The target is the hydrogenase maturation nickel metallochaperone HypA from Acidobacteriota.

Target sequence: MHELSIAVSIVDAVCEELQRRGDPRLIAVHLTMGALSGVVKESLLFAYDAACEGTPLAGTQLVIEETPGEEFLVTALEIEDERDAAD

Starting minibinder sequence: GPVLFEEEAPDPDSPVTGRIRISLTPSGVYLVELEARDASADGAPPPRRLIGLFLNVSLDEAIARARRYRRDLRRRYADGDPDEPSPVLVRRQ

Predicted complex (target, then binder):
């Protein structure tokens, strides 16, 4: 599935970014998705849930803002309080 | 994935730098990482980052888009709302 391959790429990229930031607890991934990207929103939402299984992103939400262009951008990672993990 | 393009562009009129890295994900799409930062001043805002997945475009087109997004990211960083978090990392309200 095209959307599943894309969802796996999103999950991998987000996991790497969270690792760089000390593994904060993720709540949501915010995505800007252009109508001309060739990606079907509902299919991507379903694929995201599947791609997150067995990863630290299980249970997180993908929040999609649709635009008319070709954008496909992770614009924000919504996290809870960043605390020193040693605490 | 392998890094296909990397570029850092200082602004001669500003201490804010913009960095681009484009790599190929295992799924065969271009992963574009952008960062705007100012390392020259105490109390500067944290770096702002943007993550893009560029689909159905050539590498040359991905680079051109990345350069446009870097310019916008650098401008937003320089003009940023001091209470707004980084575009990639947002705290829950």
């Amino acid at each position: 599935m095209h959307e599943l391959s894309i969802a796996v790429s999103i999950v991998d990229a987000v996991c790497e970014e969270l690792q760089r930031r000390g593994d904060p607890r993720l709540i949501a991934v915010h995505l800007t998705m252009g109508a001309l990207s060739g990606v079907v929103k509902e299919s991507l939402l379903f694929a995201y849930d599947a791609a997150c299984e067995g990863t630290p992103l299980a249970g997180t939400q993908l929040v999609i803002e649709e635009t008319p262009g070709e954008e496909f951008l992770v614009t924000a990672l919504e996290i809870e309080d960043e605390r020193d993990a040693a605490d | 994935g392998p890094v296909l393009f990397e570029e850092e562009a200082p602004d001669p009129d500003s201490p804010v730098t913009g960095r681009i890295r484009i790599s190929l994900t295992p799924s065969g799409v271009y992963l574009v990482e952008l960062e705007a930062r100012d390392a020259s001043a105490d109390g500067a805002p944290p770096p702002r980052r943007l993550i893009g997945l560029f689909l159905n475009v050539s590498l040359d087109e991905a680079i051109a888009r990345a350069r446009r997004y870097r310019r916008d990211l650098r401008r937003r960083y320089a003009d940023g709302d001091p209470d707004e978090p980084s575009p990639v990392l947002v705290r829950r309200q």

All structures and binding effects described here, however plausible, are computed rather than measured.

Q: With the starting binder as the reference, what do Ser27 to Ala and Gly52 to Pro do?

A: They are predicted to diminish binding greatly, and no reliable complex emerges. Ser27 hydrogen-bonded to target Ser5 and Ser9, which alanine's side chain cannot do. Gly52 lies between residues that pair with the target's strand, so proline may distort that pairing.

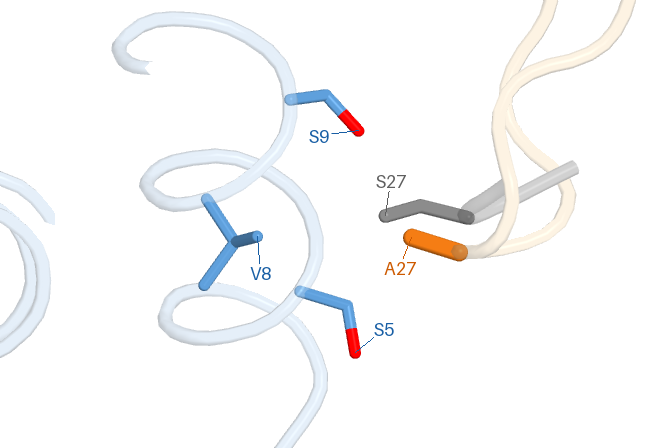
Ser27 to Ala near target Ser5, Val8 and Ser9, with the old side chain gray, the new one orange and target residues blue. Throughout, dashed lines are the polar contacts of just the one model drawn; the text follows the consensus of the predictions, so the two can differ.

Q: What about binder substitutions Ile51 to Met and Ser58 to Thr?

A: This step is predicted to be neutral, so the reference stays. Methionine preserves the backbone hydrogen bond to target Val74 and the packing against Val74 and Glu17, and also reaches Ala13. Loop position 58 makes no lasting contact either way.

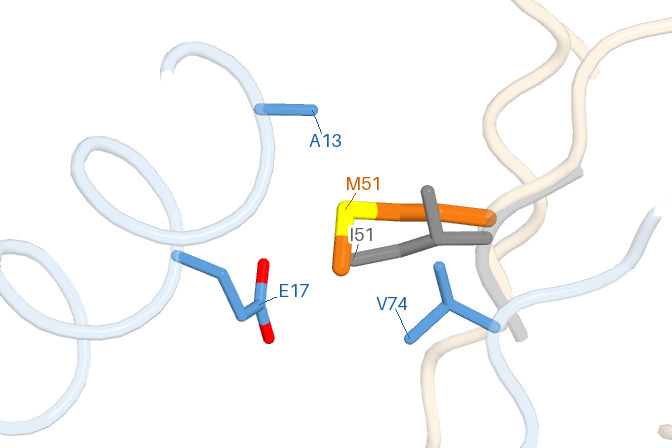
Ile51 to Met beside target Ala13, Glu17 and Val74.

Q: How does the binder fare with Val29 to Ala and Arg65 to Tyr?

A: It comes out behind in the prediction, with its placement uncertain. Val29 only grazed target Ser9, while helical Arg65 formed a salt bridge with target Glu70. Losing that charge pair is a plausible cause.

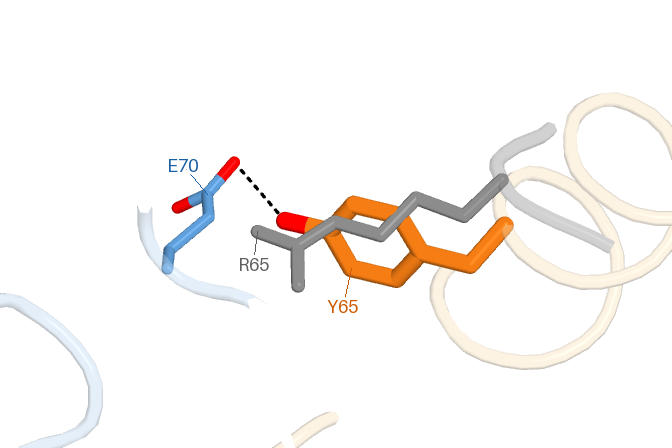
Arg65 to Tyr near target Glu70.

Q: What follows from changing binder Arg49 to Leu and Leu89 to Val?

A: The pair is computed to be unfavorable and yields no dependable complex. Arg49 sat near the like charges of target Arg20 and Arg21 but formed a salt bridge with Glu17, which leucine cannot. Valine may also be too short to replace Leu89 against target Arg21 and Ile79.

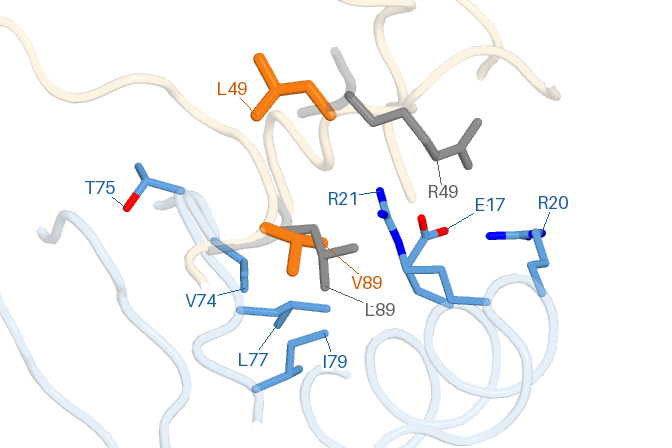
Arg49 to Leu and Leu89 to Val near target Glu17, Arg20, Arg21 and Ile79.

Q: And binder Arg49 to Tyr with Pro87 to Leu?

A: Predicted binding diminishes, and the docking is unresolved. Pro87 merely brushed target Thr75 and Ala76. As in the previous step, the charge facing target Glu17 is removed, which suggests that it matters.

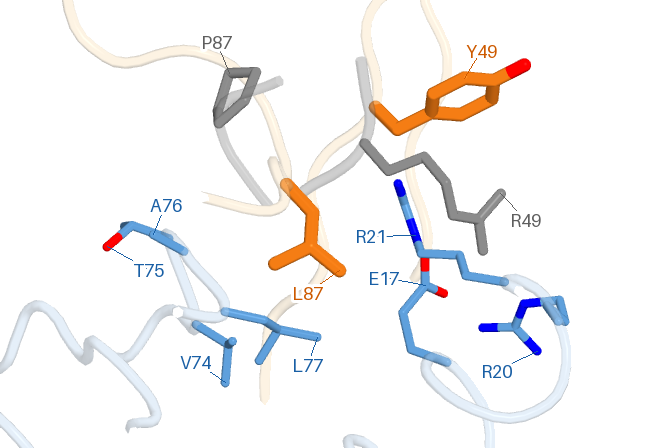
Arg49 to Tyr and Pro87 to Leu near target Glu17, Arg20, Thr75 and Ala76.

Q: What is the effect of binder Leu53 to Phe and Arg92 to Leu?

A: They are predicted to be deleterious, leaving no trustworthy arrangement. Leu53 nestled against target Ser9, Ile10 and Phe72, where a ring may be too bulky. Arg92 lay against target Ile27 and made a backbone bond to Ile79, so its replacement could also contribute.

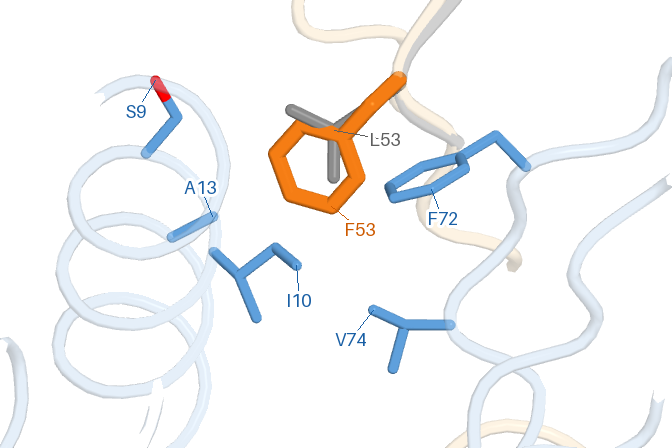
Leu53 to Phe among target Ser9, Ile10 and Phe72.

Q: How do binder Leu50 to Val and Leu89 to Ile compare with the reference?

A: They come out behind in the prediction, without a well-defined complex. Leu50 rested on target Thr75, and Leu89 on Arg21 and Ile79. Both replacements are hydrophobic but branch nearer the backbone, so shape may be the problem.

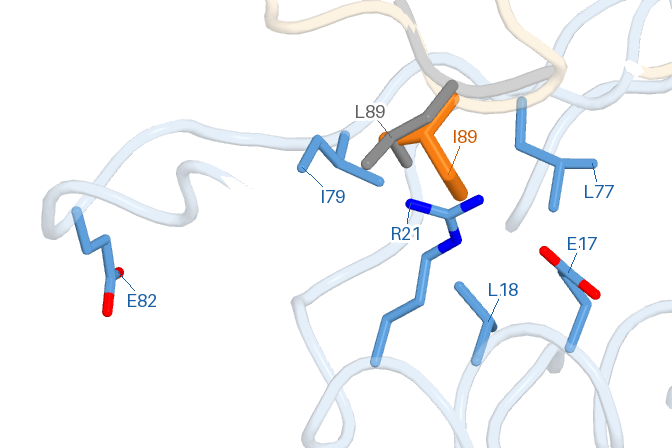
Leu89 to Ile near target Arg21, Leu77 and Ile79.

Q: What happens with binder Gly52 to Leu and Val88 to Leu?

A: The step is computed to be unfavorable, and the binding mode is unclear. Gly52 skimmed target Phe72 and Leu73, and may leave little room for a side chain. Val88 made backbone bonds to target Thr75 and Leu77, which leucine could in principle retain.

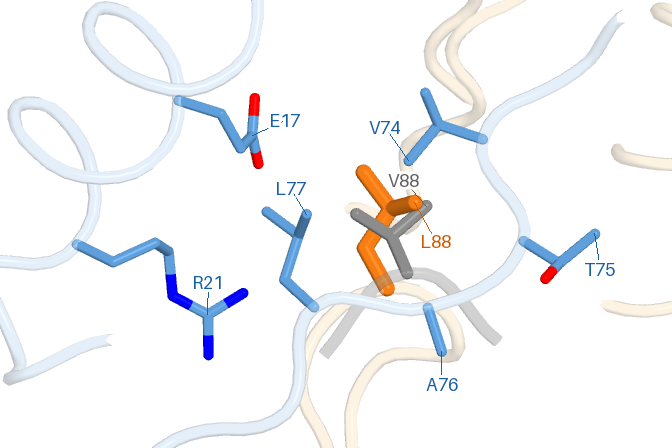
Val88 to Leu near target Thr75, Ala76 and Leu77.

Q: What of Val29 to Asn and Leu31 to Met, which share a binder strand?

A: The prediction puts them behind, with no firm placement. Val29 lightly touched Ser9 and Leu31 sat against Ala13, both on the target's helix. A polar amide or a more flexible chain may suit that surface less well.

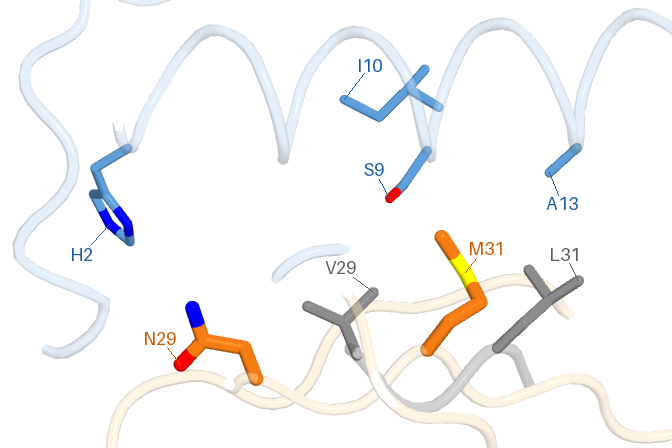
Val29 to Asn and Leu31 to Met facing target Ser9, Ile10 and Ala13.

Q: What do binder Val32 to Ala and Ser86 to Phe do?

A: They are predicted to boost binding, and this variant becomes the reference. Neither original residue had a persistent target contact, nor does Ala32. Phe86 now lies against target Thr75, while binder Ile51 leaves target Glu17. The added ring may explain the gain, though it is not tested alone.

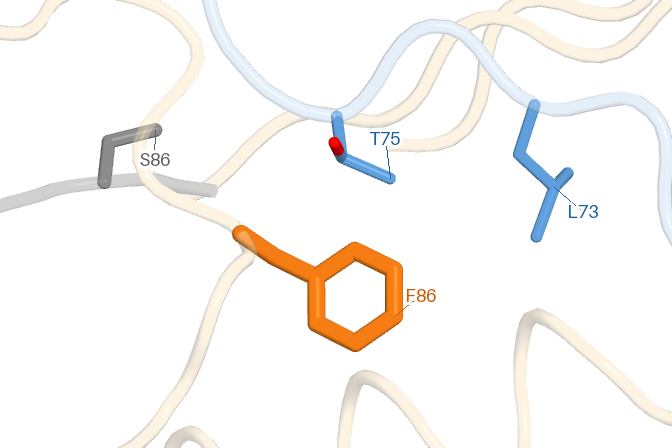
An overlay of Ser86 to Phe near target Leu73 and Thr75.

Q: What comes of binder Leu31 to Ile and Phe86 to Tyr?

A: This step comes out ahead in the prediction, and both substitutions carry forward. Ile31 keeps the contact with target Ala13, while Tyr86 only grazes target Thr75. The contacts do not explain the gain, although isoleucine generally suits strands.

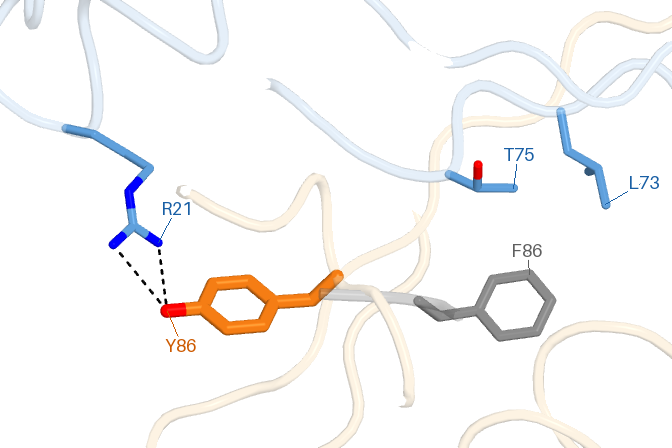
Phe86 to Tyr near target Arg21, Leu73 and Thr75.

Q: How does the binder respond to Val29 to Tyr and Pro87 to Tyr?

A: The pair is computed to be strongly unfavorable, with no credible complex. In the reference, Val29 sits against target Ser9, and Pro87 skims target Thr75, Ala76 and Leu77. A large ring could crowd either site.

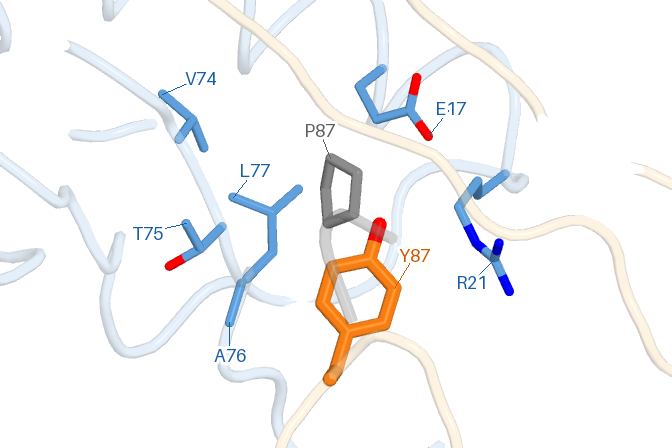
An overlay of Pro87 to Tyr near target Thr75, Ala76 and Leu77.

Q: And binder Ile51 to Phe with Arg92 to Lys?

A: Predicted binding diminishes sharply. Phe51 retains the backbone bond to target Val74 but trades packing against Glu17 for Ala13 and Val74. Lys92 loses arginine's contact with target Ile27. That loss or strain from the rigid ring could be responsible.

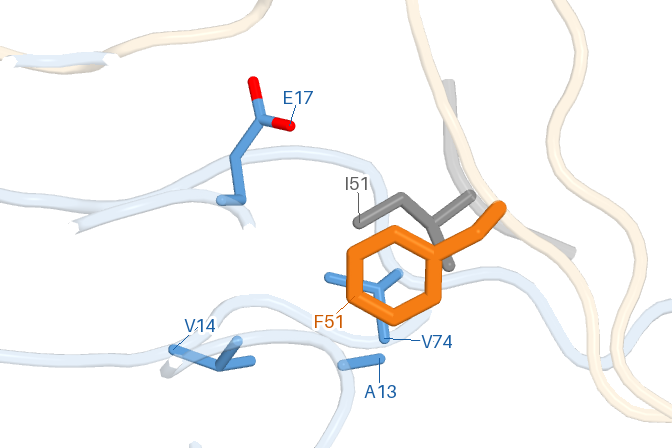
Ile51 to Phe beside target Ala13, Val14, Glu17 and Val74.

Q: What results from binder Leu50 to Phe and Tyr69 to Gly?

A: They are predicted to be highly deleterious, and the binder finds no convincing position. Leu50 and Tyr69 both covered target Leu73, with Leu50 also reaching Thr75. Glycine removes part of that cover and may weaken the binder's helix, while phenylalanine may fit poorly.

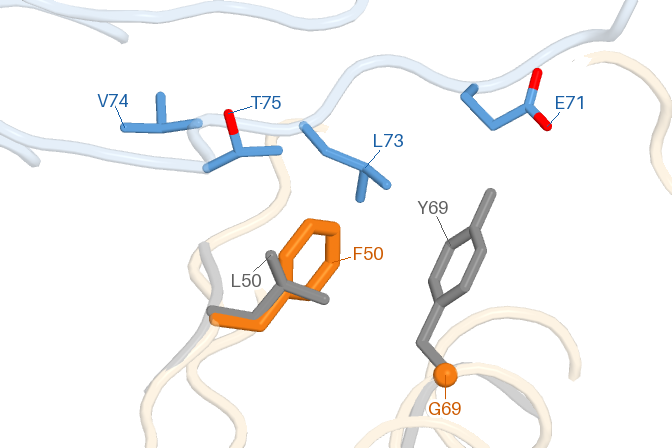
An overlay of Leu50 to Phe and Tyr69 to Gly around target Leu73 and Thr75.

Q: What about binder Pro87 to Leu, now with Arg91 to Asn?

A: The step is predicted to be neutral and is not kept. Leu87 presses against target Glu17, Val74, Thr75 and Ala76, and Asn91 hydrogen-bonds to target Asp81, which arginine only brushed. Added contacts thus need not help. The tolerance of Leu87 also points to Arg49 to Tyr as the earlier liability, although the background differs.

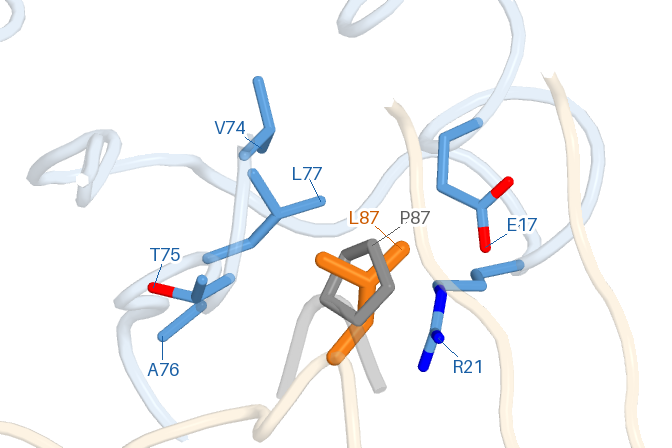
Pro87 to Leu near target Glu17, Val74, Thr75 and Ala76.

Q: What happens when binder Ser27 to Ala accompanies Leu53 to Val?

A: The combination is computed to be favorable and becomes the reference. Ala27 rests on target Ser5 as serine did, and in this background serine had no hydrogen bonds to the target to lose. Val53 preserves the packing against target Ile10 and Phe72 and the backbone bond to Phe72. Valine's preference for strands may help, and alanine's tolerance here casts suspicion on Gly52 to Pro in the first step.

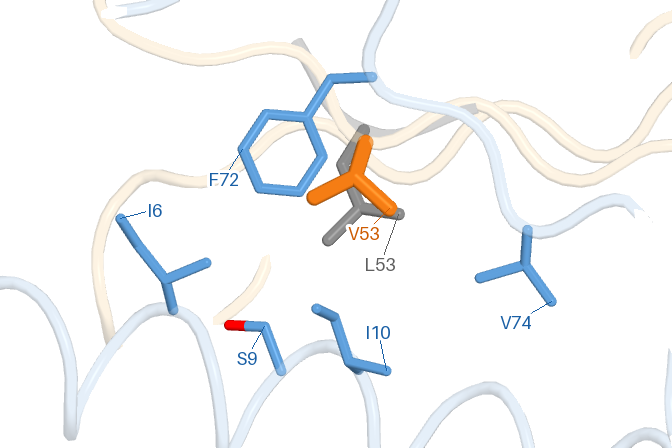
Leu53 to Val among target Ile6, Ile10, Phe72 and Val74.

Q: How do binder Ile51 to Met and Tyr86 to Phe fare together?

A: They come out behind in the prediction. Met51 adds contact with target Ala13, and Phe86 settles on target Val74, Thr75 and Leu77, where tyrosine had no stable contact. However, binder Arg49 loses its packing and salt bridge with target Glu17, which may outweigh those additions.

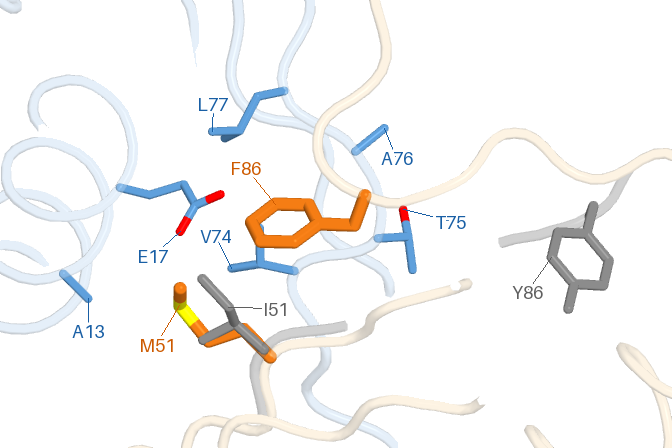
Ile51 to Met and Tyr86 to Phe near target Ala13, Glu17, Val74, Thr75 and Leu77.

The best design carries Ser27 to Ala, Leu31 to Ile, Val32 to Ala, Leu53 to Val and Ser86 to Tyr. It comes out far ahead of the start in the prediction, with a confidently modelled interface.

Final sequence: GPVLFEEEAPDPDSPVTGRIRISLTPAGVYIAELEARDASADGAPPPRRLIGVFLNVSLDEAIARARRYRRDLRRRYADGDPDEPYPVLVRRQ

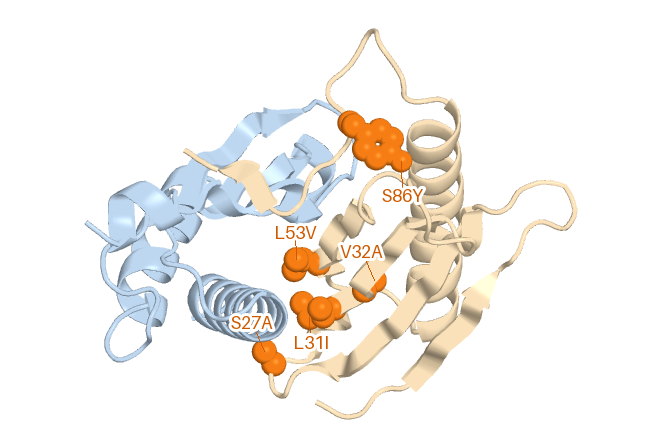
The final complex, with the target pale blue, the binder pale orange and side chains that differ from the start as orange spheres.

The predictions favor a binder that pairs its backbone with the target's strand: binder Val53 with target Phe72, Ile51 with Val74, Leu89 with Leu77, and Arg91 with Ile79. Against the target's helix they favor small or medium, mostly aliphatic side chains, with binder Ala27 on Ser5, Val29 on Ser9, Ile31 on Ala13, Val53 on Ile10 and Leu55 on Ile6, plus Thr25 hydrogen-bonding to Ser9. Binder Leu50 and Tyr69 cover target Leu73. Salt bridges link binder Arg49 to target Glu17, Arg65 and Arg68 to Glu70, and Glu33 to Arg20. Both improving steps involving binder position 86 place an aromatic residue there, though tyrosine makes no steady target contact in the end.

Because substitutions came in pairs, the cautions are inferences. In the binder, the predictions disfavor rings at positions 29, 50, 51 and 53, replacing Gly52 or Leu89, stripping the ring from Tyr69, and removing the charge of Arg49 or Arg65.